# Shaping a minibinder against PurS

The target is PurS from Synechocystis sp., a subunit of the purine biosynthesis enzyme phosphoribosylformylglycinamidine synthase. The site combines an exposed β-sheet edge with the hydrophobic side of a neighbouring helix.

Target sequence: MADSPVRPSMSHSYHCRIYVTLRPSVLDPAGTAVQSGLQQLGYDGVSQVRIGKYIELTLEAPDEATASQQLDTMCDQLLANTVIENYCFEITALEGAVTP

Starting minibinder, 78 residues: GNLPDDLDAYNFLVEIIFTDENGNEQTLTLIFRFEDDAGESYYIEVEAEVPEDADGEAEELKKKIVEALKEYLKRLKQ

Structure prediction before any mutation:
Amino acid sequence: MADSPVRPSMSHSYHCRIYVTLRPSVLDPAGTAVQSGLQQLGYDGVSQVRIGKYIELTLEAPDEATASQQLDTMCDQLLANTVIENYCFEITALEGAVTP
Amino acid sequence: GNLPDDLDAYNFLVEIIFTDENGNEQTLTLIFRFEDDAGESYYIEVEAEVPEDADGEAEELKKKIVEALKEYLKRLKQ
Repeated sequence: MADSPVRPSMSHSYHCRIYVTLRPSVLDPAGTAVQSGLQQLGYDGVSQVRIGKYIELTLEAPDEATASQQLDTMCDQLLANTVIENYCFEITALEGAVTP
Repeated sequence: GNLPDDLDAYNFLVEIIFTDENGNEQTLTLIFRFEDDAGESYYIEVEAEVPEDADGEAEELKKKIVEALKEYLKRLKQ
């Protein structure tokens, strides 16, 4: 049953969903324009609209902790402007992911 | 930045905070997926999460907001 010769060299695929939003104190003219448009159409209950980016990618890593670290680096270096944006992400193991 | 031009490069996340008829603050999150030049002018697909305690009025509000937002975003693109 547990006679696999495979040990530490495994690499797994992870599906990543990344959410990038402006920090609350940063002006969002596009969000404000949409909010105003919705209120003009009669949706007065809308108090805030914030526009952001949604990014999907697949990442190869030996485990989820490594995938998370790599994704965090990618967000900090490229996917988000951390001076004005926040980010968070969700990582889902694809087929073949193995928990040690 | 120029948000209408950015629609061709990324999927858009829209968070909408609204107060329902019971005075409860609700958040509606929409993900707009745009197909760029390779997939035709653009194709809007909306993924939305409806508040857990929502009744038929909340569903109708979601539908109206989604329709209004799609139309508004198409105008920004032009």

Every structure described here, like every gain, loss or neutral effect, is a computational estimate and not a measurement.

The binder's first strand and the loop before it form backbone hydrogen bonds along the target from Gly45 to Tyr54, while its helix meets target Val34, Leu38 and Tyr43. Each mutant is compared with the baseline, the best design so far, and its swaps carry forward only if it becomes the new baseline.

## The paired strand and its surroundings

The first mutant combines I17V and F18I. Binder Ile17 hydrogen-bonds through its backbone to target Ser47 and Gln48, and binder Phe18 rests on target Val46. Predicted binding is essentially unchanged. Val17 keeps the bonds, which need no particular side chain, while Ile18 only grazes the target.

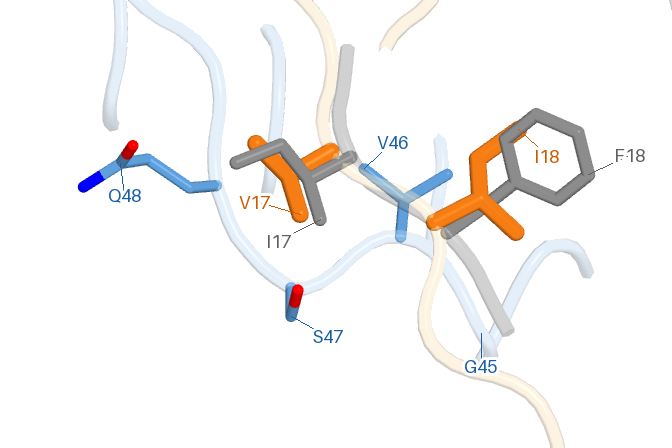
I17V and F18I beside target Gly45 to Gln48, with old side chains gray, new ones orange and target residues blue. Each close-up shows one of several predicted models, with close polar atoms joined by dashes; only those that persist from model to model count as bonds in the text.

N11W, L13A and K64W replace residues touching, respectively, target Tyr54, Tyr19 with Gly52, and Tyr43. The modelled interface deteriorates sharply, and the binder cannot be placed reliably. Crowding by the tryptophans or lost packing at alanine could be responsible.

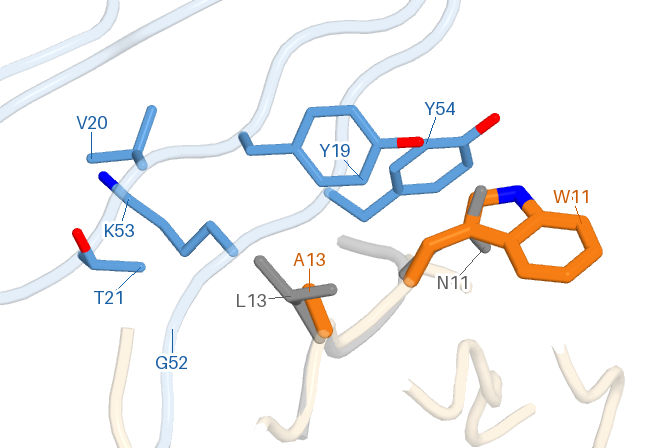
L13A and N11W near target Tyr19, Gly52 and Tyr54.

Next, L13V, I17Q and I31R change side chains lying against target Tyr19, Gln48 and Tyr54, respectively. This mutant is predicted to weaken binding. There is no dependable structure to inspect, but shortening one hydrophobic side chain and making the others polar may erode packing.

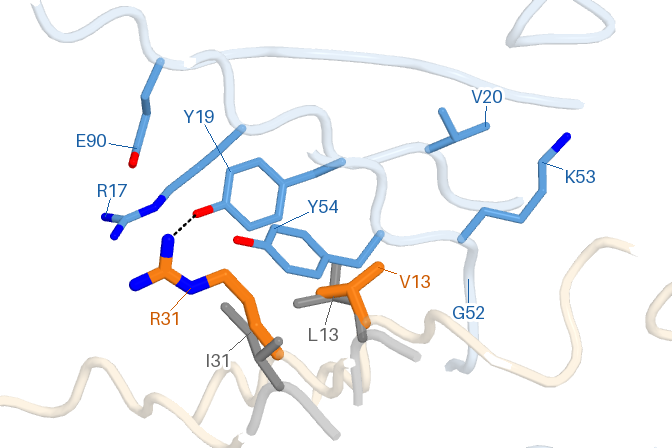
L13V and I31R with target Arg17, Tyr19 and Tyr54.

L13F and I16V alter the leucine on target Tyr19 and Gly52 and the isoleucine on target Val46 and Val49. The modelled interface improves, and both swaps enter the baseline. Phe13 additionally reaches target Thr21, Lys53 and Tyr54, Val16 keeps its partners, and binder Glu15 gains a salt bridge to target Arg50. A flat ring plausibly covers this sheet surface better, though neither swap is tested alone.

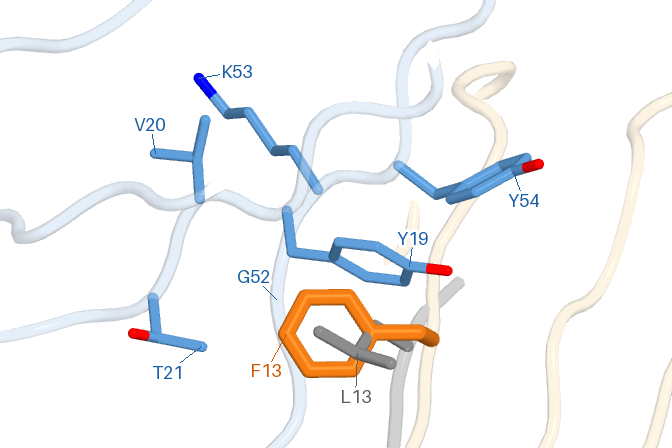
L13F among target Tyr19, Thr21 and Gly52 to Tyr54.

F13W changes that same ring, and I65W replaces a helix residue touching target Leu38. Predicted binding weakens greatly, with no trustworthy arrangement of the complex. Tryptophan may be too bulky at either position, or at both.

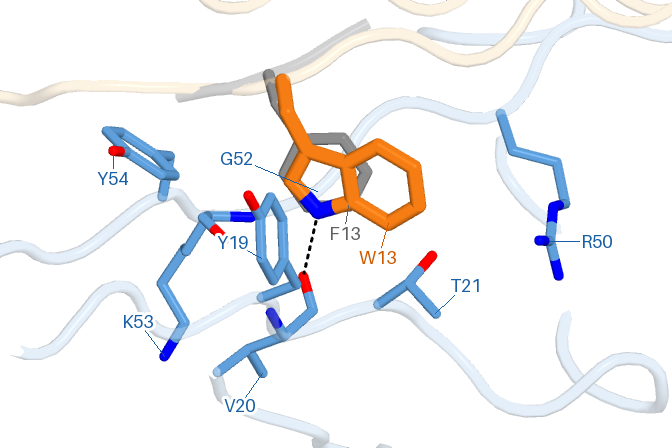
F13W near target Tyr19, Thr21 and Tyr54.

F12L, T29S and K64E come together. Binder Phe12 touches target Ile51, binder Thr29 has no steady partner, and binder Lys64 leans on target Tyr43. The modelled interface holds level. Leu12 only brushes the target, and Glu64 still meets Tyr43, suggesting that this contact needs no positive charge. Binder Phe13 loses packing against target Gly52 to Tyr54, perhaps offset by gains such as a salt bridge from binder Glu45 to target Arg17.

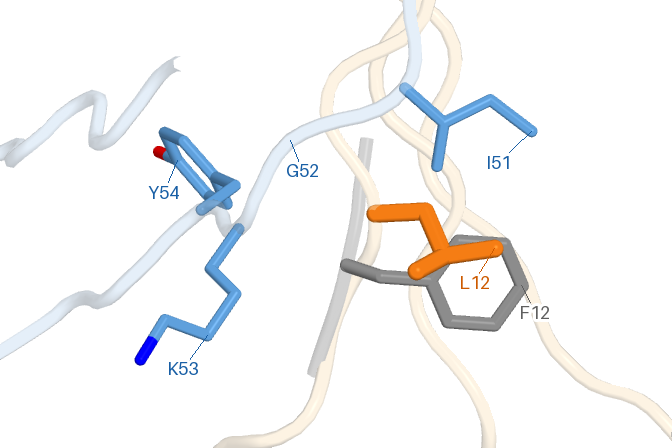
F12L beside target Ile51 to Tyr54.

Pairing F12L with I17V revisits the side chains on target Ile51 and Gln48. Predicted binding stays about the same. Val17 preserves the strand pairing, and binder Arg33 picks up target Tyr54 as binder Phe13 lets go of it, a possible compensation.

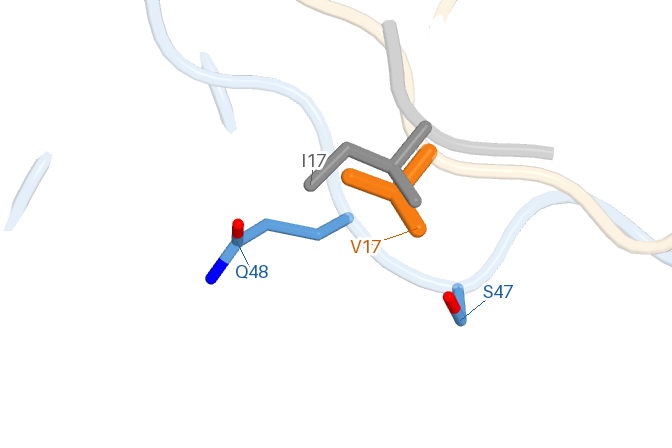
I17V with target Ser47 and Gln48.

L7S, N11Q and F18L affect both ends of the strand, where the old residues skim target Ile51, hydrogen-bond to target Tyr54 and rest on target Val46, respectively. The combination is predicted to weaken binding severely. Without a credible placement of the binder, contacts cannot explain why.

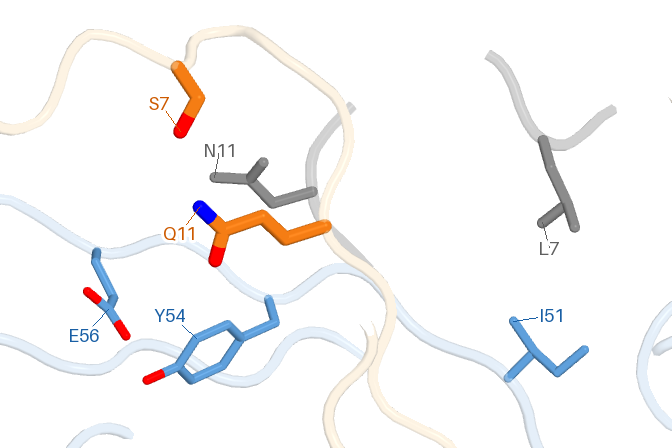
N11Q and L7S near target Ile51, Tyr54 and Glu56.

## The helix face and outlying positions

L69T and Y72I lie on the binder's helix, where Leu69 now just reaches target Val34 and Tyr72 has no consistent contact. The modelled interface improves slightly, making this the baseline. Thr69 remains marginal, but Ile72 nestles against target Val34, Gly37, Leu38 and Leu41. A compact hydrophobic side chain may suit the hollow that glycine leaves on a helix, although Thr69 or a salt bridge gained between binder Glu45 and target Arg17 could contribute.

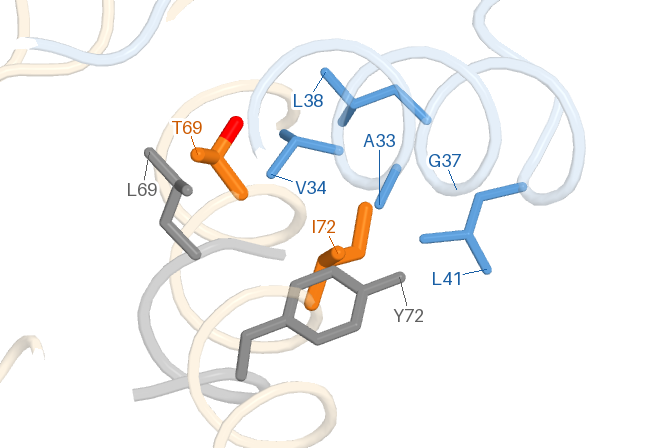
Y72I and L69T by target Val34, Gly37, Leu38 and Leu41, with the old binder overlaid on the new pose.

I17V, opposite target Ser47 and Gln48, now accompanies D36R, at a loop position without a steady target contact. There is little change in predicted binding. Val17 again keeps the backbone bonds and Arg36 finds no partner. Salt bridges from binder Arg33 and Glu45 disappear, suggesting that they matter little here.

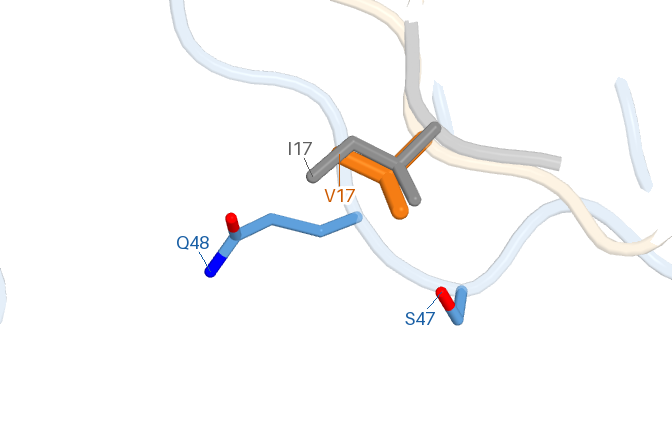
I17V opposite target Ser47 and Gln48.

G1S and A48V change the binder's N-terminus and third strand, at residues that do not consistently touch the target. The modelled interface deteriorates badly, leaving no reliable pose. Contacts offer no explanation, though valine might disturb the binder's own fold.

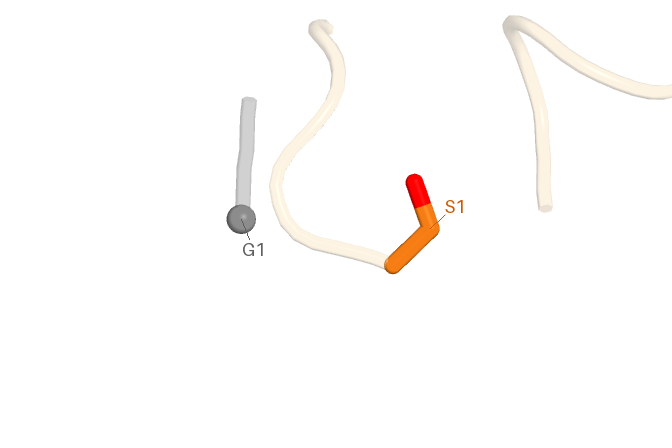
G1S, with the old binder overlaid on the new pose and no target residue near enough to draw.

A68F and T69I replace an alanine against target Tyr43 and a threonine grazing target Val34 and Leu38. Together they are predicted to weaken binding. Phe68 reaches target Gly37, Leu38 and Leu41, and Ile69 meets target Val34, but binder Val14 and Ile65 lose target Ile51 and Tyr43, respectively. Added bulk may make local contacts while prying others apart.

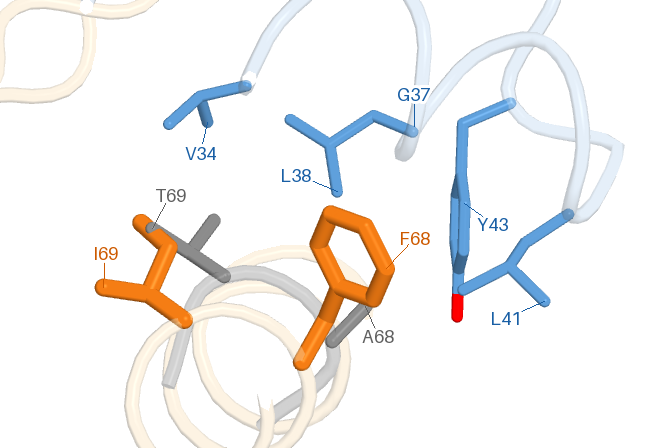
A68F and T69I facing target Val34, Leu38, Leu41 and Tyr43.

In the mutant G1S, F12L and A38G, only the old Phe12 touches the target, lightly, from Ile51 to Tyr54. These swaps are predicted to strengthen binding slightly, and all join the baseline. Leu12 settles on target Ile51, and binder Leu7 and Tyr10 gain target Lys53 and Ile55, respectively, while binder Phe13 loses packing on target Gly52 to Tyr54. Ser1 and Gly38 make no steady contact. Earlier mutants containing F12L are neutral, so leucine cannot take sole credit.

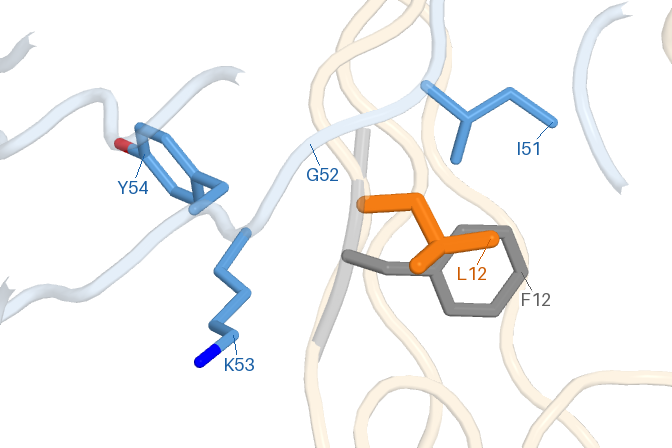
F12L alongside target Ile51, Gly52, Lys53 and Tyr54.

## Around target Tyr19 and Lys53

Y10D, F13M and F18R replace aromatic rings lying on target Lys53 and Ile55, Tyr19 and Thr21, and Val46, respectively. The modelled interface deteriorates. The binder adopts a different pose, with Asp10 and Arg18 disengaged and Met13 retaining only target Tyr19. Charged groups are probably poor substitutes for rings on these nonpolar surfaces.

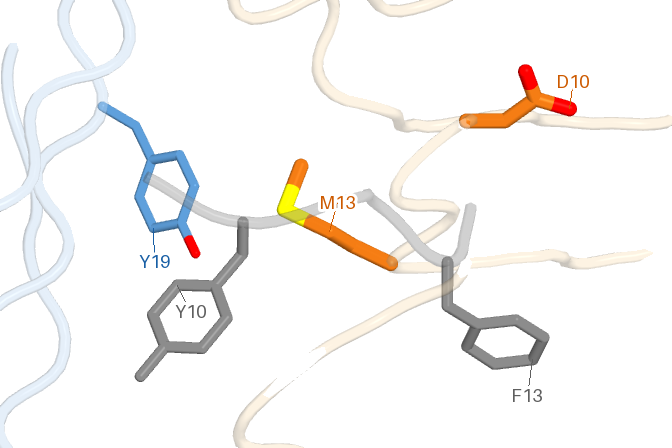
F13M and Y10D with target Tyr19, the old binder overlaid on the new pose.

T69Q and L76Y change helix residues that both skim target Val34. The predicted effect on binding is neutral. As the pose shifts, Gln69 loses contact, while Tyr76 lies against target Ala30 and Ile51 to Lys53, hydrogen-bonding to the lysine. Binder Pro4, Leu7 and Tyr10 lose packing, which may cancel the gains.

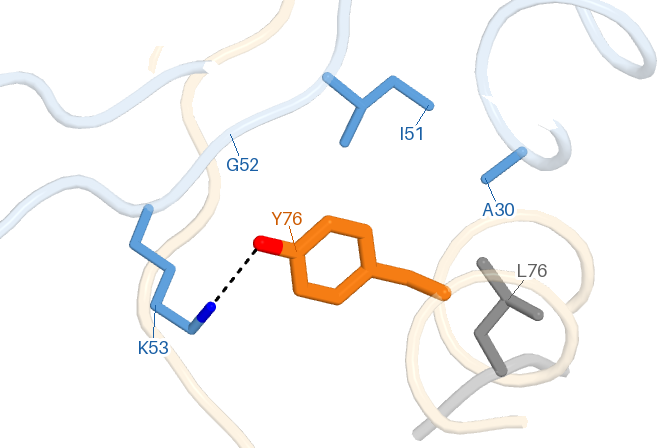
L76Y near target Ala30, Ile51 and Lys53, with the old binder overlaid on the new pose.

Y10W and E47W replace the ring on target Lys53 and Ile55 and a glutamate salt-bridged to target Arg17. Predicted binding weakens. Trp10 keeps its partners and adds target Leu79, while Trp47 lies against Arg17 without balancing its charge. The lost salt bridge or rearranged contacts at the binder's N-terminus may outweigh the extra packing.

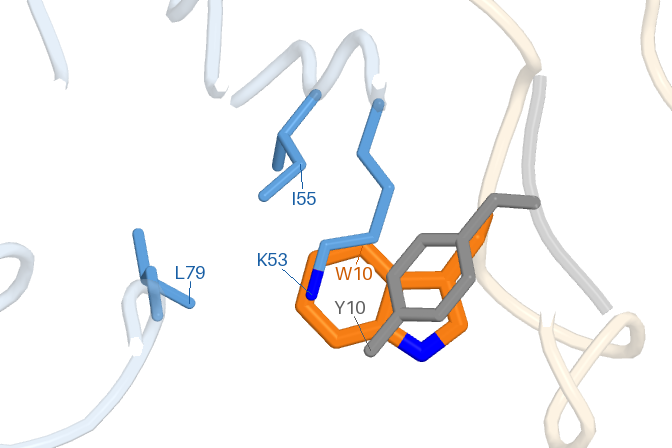
Y10W with target Lys53, Ile55 and Leu79.

L12F and F13K alter neighbours, the first touching target Ile51 and the second target Tyr19 and Thr21. A large deterioration of the modelled interface follows. Phe12 makes only glancing contact, and Lys13 keeps the backbone bond to target Gly52 but loses the packing. Since earlier baselines tolerate Phe12, lysine is the likelier cause.

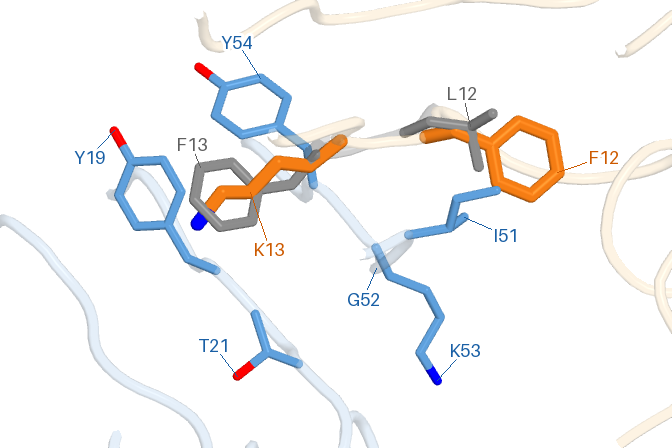
F13K and L12F near target Tyr19, Thr21, Ile51 and Gly52.

## The whole interface

The best design carries G1S, F12L, L13F, I16V, A38G, L69T and Y72I. Its modelled interface is far better than the starting one, although confidence in that interface is only moderate.

Final sequence: SNLPDDLDAYNLFVEVIFTDENGNEQTLTLIFRFEDDGGESYYIEVEAEVPEDADGEAEELKKKIVEATKEILKRLKQ

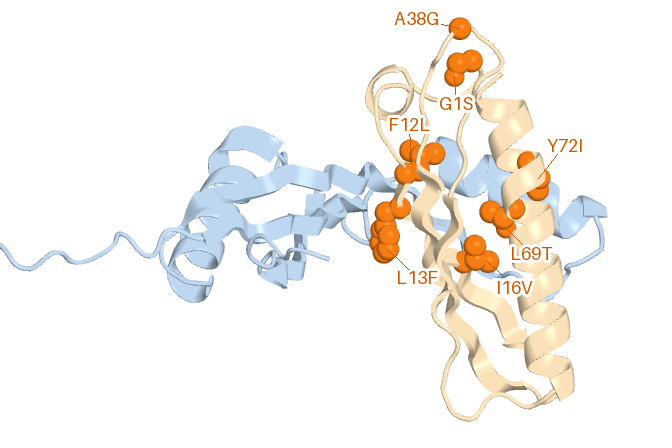
The final complex, with the target pale blue, the binder pale orange and side chains that differ from the start as orange spheres.

The predictions favor a binder whose residues 11 to 19 pair with the PurS sheet edge. Along that stretch they favor phenylalanine at 13 over target Tyr19 and Thr21, and moderate hydrophobic side chains at 12, 14 and 16 against target Ile51, Val49 and Val46. Position 17 accepts isoleucine or valine. On the binder's helix, they favor a small residue at 68 beside target Tyr43 and isoleucine at 72 against target Val34, Gly37 and Leu38. The best model also retains binder Tyr10, Asn11 and Phe18, with Glu47 opposite target Arg17.

The predictions disfavor combinations that put charge at binder positions 10, 13 or 18, shrink position 13, or add tryptophan across the interface. Because the swaps come in groups, these preferences remain inferences. Overall, the models favor side chains that fill the available surface while leaving the strand pairing intact.